Designing a nanobody against a DUF2218 domain-containing protein

Target, a DUF2218 domain-containing protein from Gammaproteobacteria: MTLSATAHVVTATPARYINRLCKHFAHRVPVSHDEQQGRIEFDLGLGLLRAEGDGLTLAVESATPEGLERLKEIVGSHFVRVAWQEELDLEWSA

Starting nanobody, numbered sequentially along the chain: QVQLVESGGGLVQAEGSLRLSCLVSGDVPSGYPLGWYRQAPGKQREFVARINDMDETKYADSVRGRFTISKDNSKKTLYLQMGSLQPEDTAVYYCRLRTSGSYWGQGTQVTVSS

Predicted starting complex, target first:
Amino acid sequence: MTLSATAHVVTATPARYINRLCKHFAHRVPVSHDEQQGRIEFDLGLGLLRAEGDGLTLAVESATPEGLERLKEIVGSHFVRVAWQEELDLEWSA
Amino acid sequence: QVQLVESGGGLVQAEGSLRLSCLVSGDVPSGYPLGWYRQAPGKQREFVARINDMDETKYADSVRGRFTISKDNSKKTLYLQMGSLQPEDTAVYYCRLRTSGSYWGQGTQVTVSS
């Protein structure tokens, strides 16, 4: 059973954030990315980034509720710091 | 838990100055941006200024050159120095700590008379 959560952020520069986030994590875990998508393979599960619509979709997946909440914090905290200039509210669904 | 408490608002004449303070207390995670927002009667809350953990700043165009955001980490306090105040600056001013969610203060009223 895989639990998941997603958040969408309006931004004109989704590819920039995919690159910045993926490069940050690539020093610690397996990562692949291009301008449209990112995949980060954490011990606790998966982080996914996708340029779509009017911005960027962030997704996390884990086998446990505890892992899911941890990944929301790991991915969310780094995104908020990188995107400090953006006016945003990061809202996770599920 | 994190608490944000604004102070320093009041009534001031046009062209006057005020300094707002926001005390950030509780179990505060480091590294997140802090900011000021304002809401005039009947209007949506709007961005005023933001500062990150590297002291880089961003301002709304309407306040650039007149307002200065700063922080004092030893006092856990965010500041907004407001100069050349005009009646259109009248609003309730809020501070915000933006984590992966958000924390907001209760607001402090600033009223600028002509």

All structures and outcomes here were computed by a structure prediction model, not measured, and real binding may differ.

1. The modelled interface after R96->K, in the binder's CDR3, was plausibly as stable as before. Lysine kept arginine's salt bridges to target E87 and D89. A hydrogen bond to the backbone of target L88 was lost, while binder S102 gained one to D89. Positive charge seemed to be the main requirement beside these acidic residues. The starting design remained the parent, the best design so far.

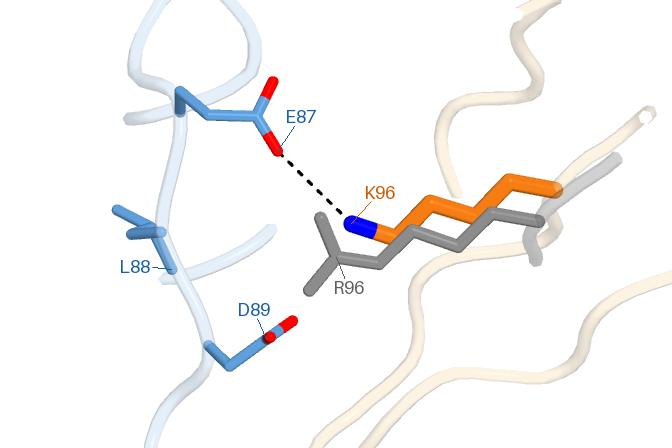
R96->K beside target E87, L88 and D89, with the old side chain gray, the new one orange and target residues blue. Here and below, any dashes link polar atoms that lie close in one sampled model; the description keeps to bonds found in a majority of the models.

2. The CDR1 substitutions G31->P and P33->V were together predicted to be beneficial for binding. Glycine had only grazed target R81, whereas proline rested against S77, H78 and R81. Valine kept the contacts of position 33 with target V80 and W84. Binder D53 gained a salt bridge to R81, although S30 lost its backbone hydrogen bond there. The proline ring may have filled empty space along the target helix, but neither substitution was tested alone. This variant became the parent.

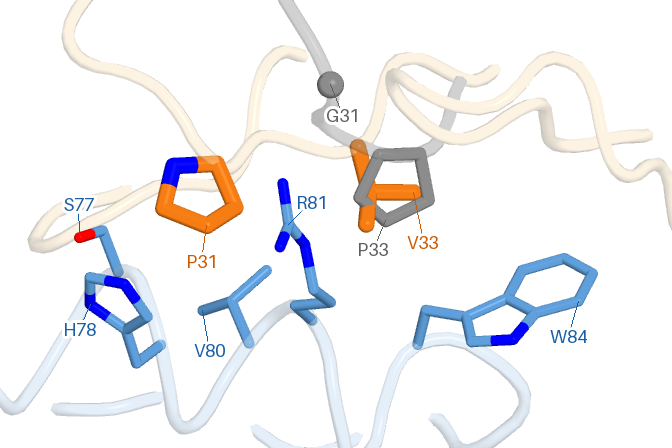
G31->P and P33->V with target S77, H78, V80, R81 and W84.

3. According to the model, V33->T in CDR1 with S100->F in CDR3 greatly decreased binding. Valine had lain against target V80 and W84, and serine against E73 and G76; the variant could not be placed reliably. A hydroxyl on a nonpolar patch or a large ring against the helix could each have been responsible. The parent was kept.

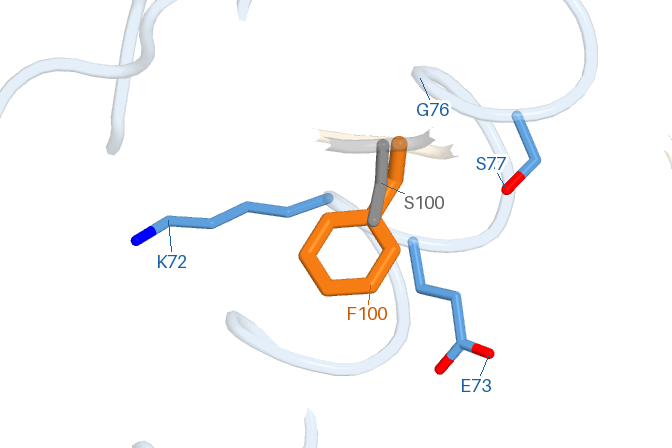
S100->F near target K72, E73, G76 and S77.

4. With N52->W in CDR2, binding was expected to fall far below the parent's. Asparagine had sat against target W84, and the tryptophan variant had no dependable binding pose. There was probably too little room for a second indole ring, and the substitution was dropped.

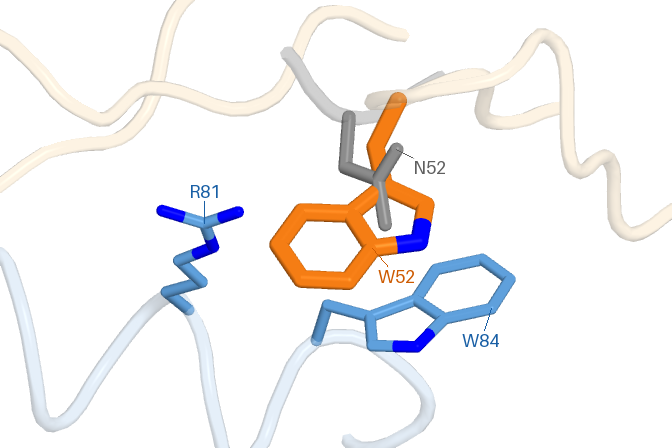
N52->W near target R81 and W84.

5. The CDR2 variant R50->Y was set against the parent, and its predicted binding was inferior. Arginine had lain along target W84 and Q85, hydrogen-bonded to their backbone and formed a salt bridge with E87. The model was unsure how the variant would bind. Tyrosine lacks arginine's charge and its several hydrogen-bond donors, which probably mattered on this acidic loop. Arginine stayed.

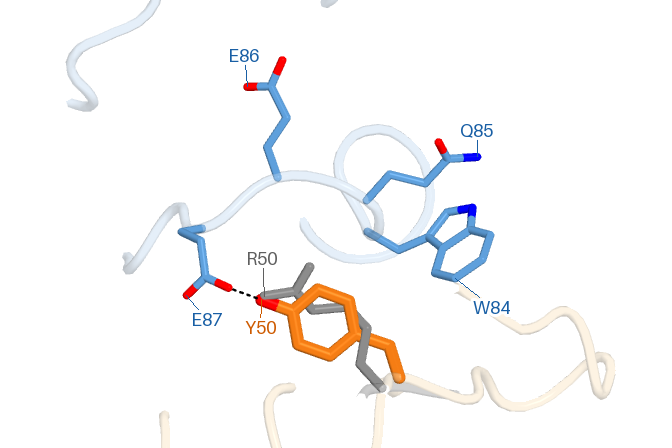
R50->Y near target W84, Q85, E86 and E87.

6. In the CDR3 mutant S100->G, predicted binding was roughly preserved. Serine's packing against target E73 and G76 gave way to hydrogen bonds from the glycine backbone to target E73 and W92, and binder T99 also bonded to E73. The main chain apparently made up for the missing side chain. The parent did not change.

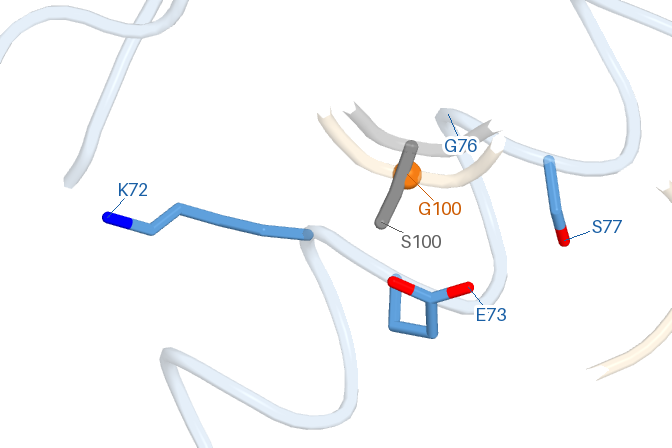
S100->G near target K72, E73, G76 and S77.

7. The modelled interface after R96->K, now made in the current parent's CDR3, was plausibly no more or less stable. As in step 1, lysine held the salt bridges to target E87 and D89, and binder S102 gained a hydrogen bond to D89. Either basic residue seemed adequate, and arginine was retained.

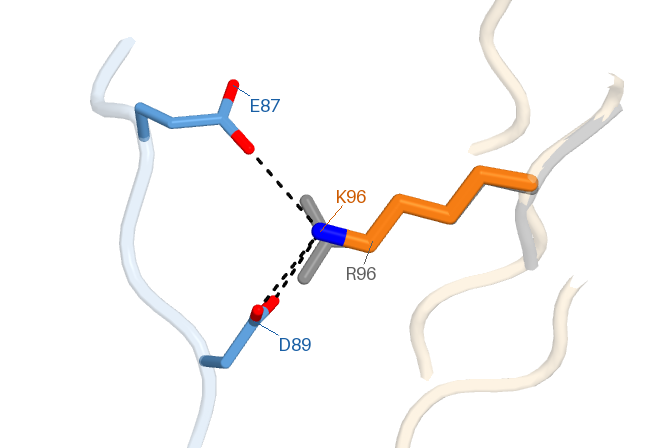
R96->K beside target E87 and D89.

8. For binding, T99->I in CDR3 was predicted to be detrimental. Threonine and isoleucine alike only brushed target G76, S77 and V80, so the extra hydrocarbon found no new packing. Elsewhere, binder R50 lost its packing on target Q85, while R96 and S102 gained hydrogen bonds. These contacts did not explain the decline. The parent stood.

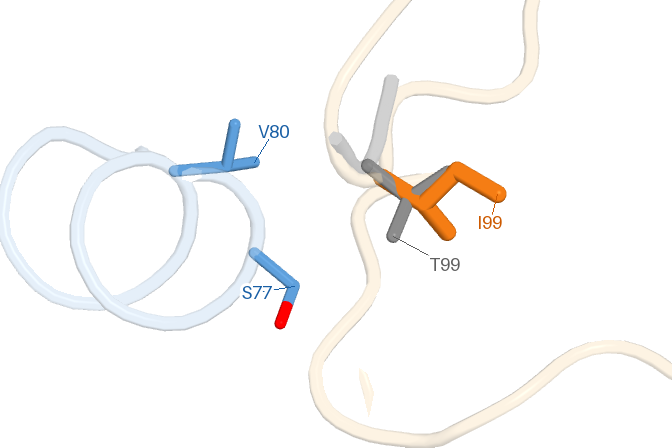
T99->I near target S77 and V80.

9. According to the model, P29->D in CDR1 with T99->A in CDR3 sharply decreased binding. Proline had rested on target E73, while threonine had made little contact, and no trustworthy pose emerged for the variant. Aspartate may have been repelled by E73, or threonine may have helped shape CDR3; the pair could not separate these explanations. Neither substitution was kept.

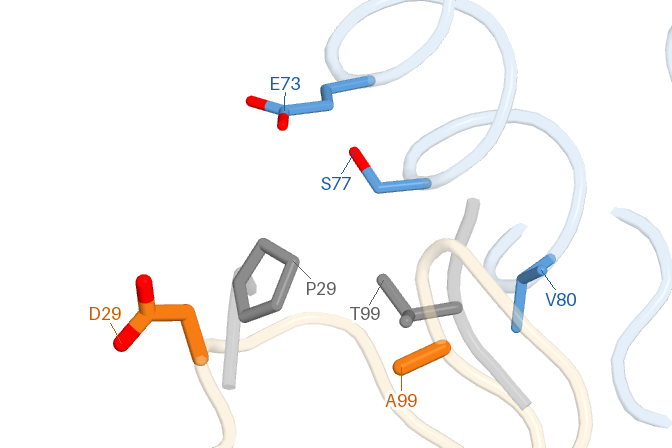
P29->D and T99->A near target E73, S77 and V80.

10. With P31->L in CDR1 and E56->D in CDR2, binding was expected to stay about level with the parent's. Leucine kept proline's contacts with target S77 and H78 but not R81. Aspartate lay against target W84 as glutamate had, and binder S100 gained a hydrogen bond to target E73. Both replacements preserved the general chemistry, nonpolar at 31 and acidic at 56, which may explain the tolerance. The parent was unchanged.

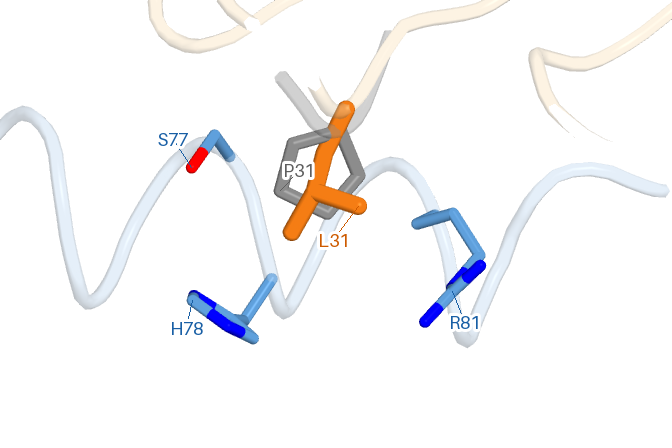
P31->L beside target S77, H78 and R81.

11. The variant carrying R50->H in CDR2 and S100->V in CDR3 was compared with the parent, and its predicted binding was far inferior. It could not be positioned with confidence. Histidine, shorter and mostly uncharged, was unlikely to reproduce arginine's bonds to target W84, Q85 and E87. Branched valine may also have crowded target E73 and G76, where serine had fitted. The blame could not be divided, and both were discarded.

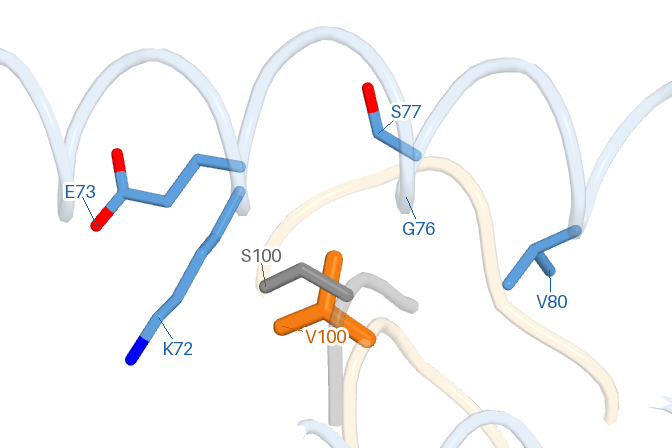
S100->V near target K72, E73, G76, S77 and V80.

12. In the CDR3 mutant S100->N, computed binding was essentially preserved. Asparagine kept serine's packing against target E73 and G76 and added hydrogen bonds to W92 and the K72 backbone, while binder R50 lost its packing on Q85. A modest polar side chain seemed to fit, but extra hydrogen bonds brought no clear gain. Serine stayed.

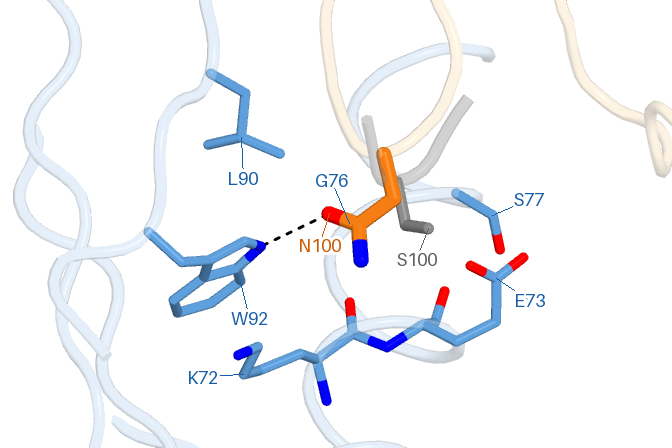
S100->N with target K72, E73, G76, S77, L90 and W92.

13. The modelled interface after D53->W in CDR2 and R98->Y in CDR3 was plausibly less stable. Tryptophan traded aspartate's salt bridge with target R81 for packing against V80 and R81. Arginine had hydrogen-bonded to the backbone of target E86 and L88; tyrosine instead lay against V80 and L88 and bonded to the L90 backbone. The aromatic contacts apparently did not repay the loss of the charged residues, though their separate costs were unknown. The parent was kept.

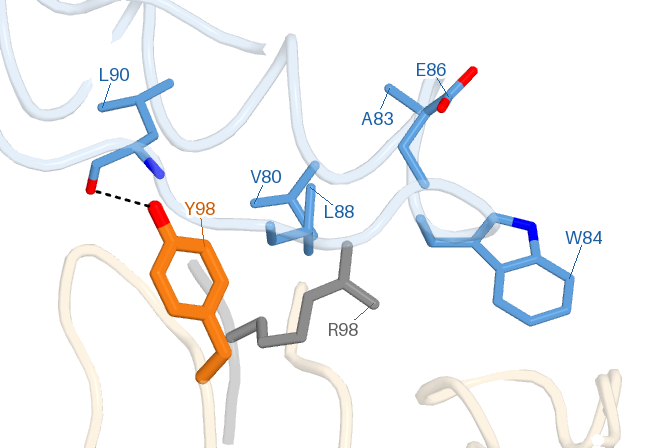
R98->Y with target V80, A83, W84, E86, L88 and L90.

14. For binding, G101->Y in CDR3 was predicted to be beneficial. Glycine had made no lasting contact, whereas tyrosine hydrogen-bonded to target E69 and K72 and lay against W92. Its neighbor, binder S100, gained hydrogen bonds to W92 and the K72 backbone. A long ring with a polar tip seemed to suit this mixed charged and aromatic patch, extending the interface without displacing a contact. This variant became the parent.

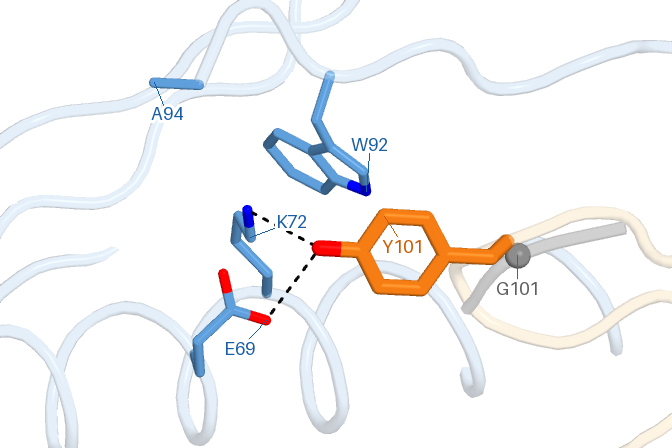
G101->Y with target E69, K72, W92 and A94.

15. According to the model, Y101->S at the same CDR3 position decreased binding. Serine held none of tyrosine's contacts with target E69, K72 and W92, and binder S100 lost its recently gained hydrogen bonds. A hydroxyl alone was apparently insufficient without the ring to carry it to the target. Tyrosine was retained.

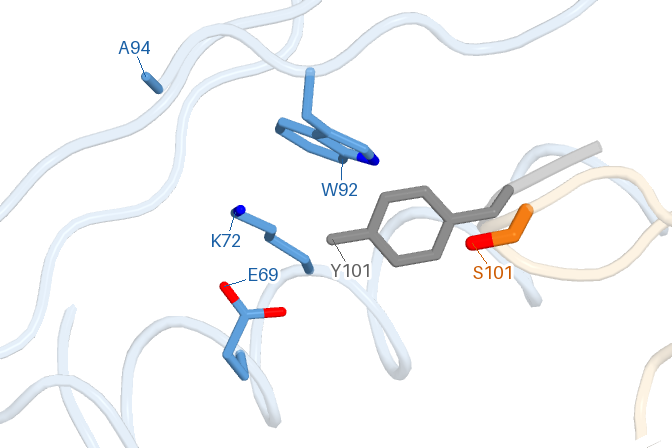
Y101->S near target E69, K72, W92 and A94.

16. With N52->A in CDR2, binding was expected to increase relative to the parent. Asparagine had touched target W84, while alanine fitted against both W84 and R81. Binder E56 gained a salt bridge to R81, and the contact with target V80 passed from binder V33 to R98. Taken with step 4, this suggested a tight space in which a small side chain let R81 approach E56. The variant became the parent.

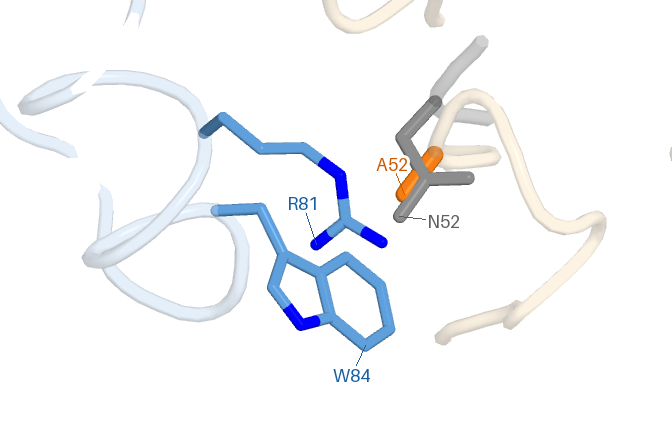
N52->A beside target R81 and W84.

17. The variant with R50->S in CDR2 and S100->G in CDR3 was set against the parent, and its predicted binding was much inferior. Serine 50 hydrogen-bonded to target E87 but lost arginine's salt bridge and its contacts with W84 and Q85. Around E87, binder Y37 lost its packing and R96 its salt bridge, while F47 and R98 gained contacts. Glycine 100 replaced serine's contacts with backbone bonds to target E73 and W92. Because S100->G had been neutral in step 6, R50->S was the likelier cause, although that earlier parent lacked Y101. Neither was carried forward.

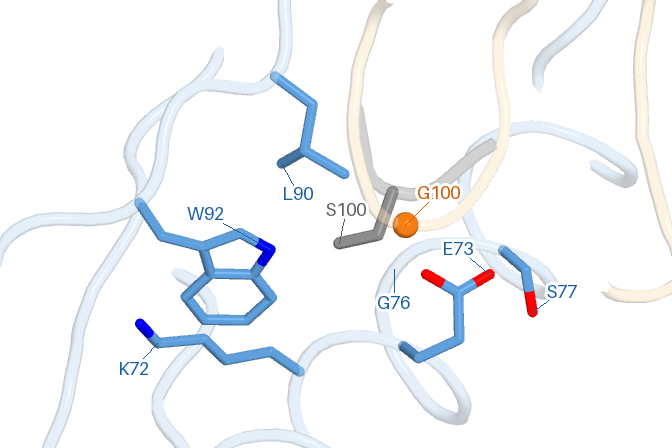
S100->G with target K72, E73, G76, S77, L90 and W92.

18. In the CDR2 mutant E56->Y, predicted binding was diminished. Tyrosine still lay against target W84 but could not keep glutamate's salt bridge to R81, and binder A52 lost contact with R81 too. The negative charge, which aspartate had preserved in step 10, seemed more useful here than a ring. The parent was kept.

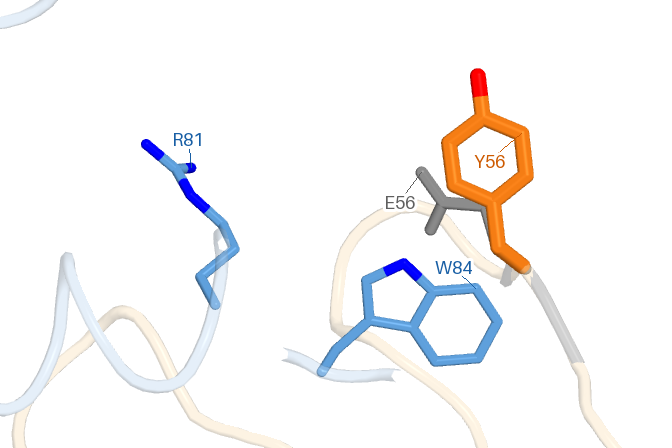
E56->Y beside target R81 and W84.

The best design overall came from step 16 and carried G31->P, P33->V, N52->A and G101->Y. Its predicted binding was far better than that of the starting nanobody, and the model was confident of its interface.

Final design: QVQLVESGGGLVQAEGSLRLSCLVSGDVPSPYVLGWYRQAPGKQREFVARIADMDETKYADSVRGRFTISKDNSKKTLYLQMGSLQPEDTAVYYCRLRTSYSYWGQGTQVTVSS

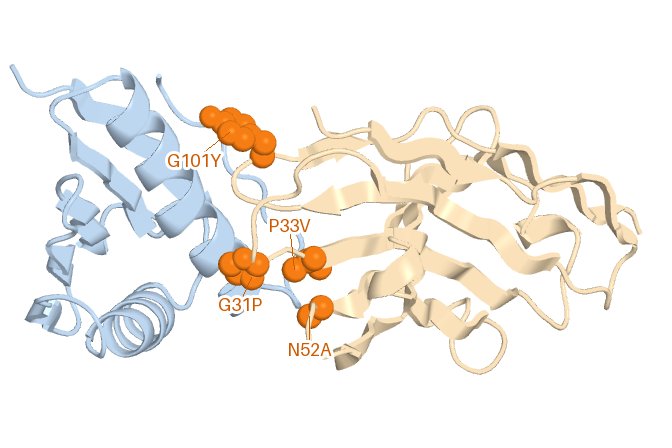
The final complex, with the target pale blue, the binder pale orange and the side chains that differ from the start as orange spheres.

Overall, the predictions favored positive charge facing the target's acidic loop. Binder R50 and R96 paired with target E87, R96 also reached D89, and R98 bonded to the loop backbone, with framework Y37 and CDR2 K58 adding hydrogen bonds. Lysine served equally well at 96, but every variant lacking R50 fared worse. Around target R81 and W84, the model favored acidic residues at binder positions 53 and 56, a small alanine at 52, and compact nonpolar residues at 31 and 33. Toward target E69, K72 and W92, it favored tyrosine at 101, next to serine, asparagine or glycine at 100.

The predictions argued against bulk at binder position 52, isoleucine at 99, a short side chain at 101, and aromatic replacements for R50 or E56. On the weaker evidence of paired substitutions, they also discouraged aspartate at 29, threonine at 33, phenylalanine or valine at 100, and aromatics at 53 and 98.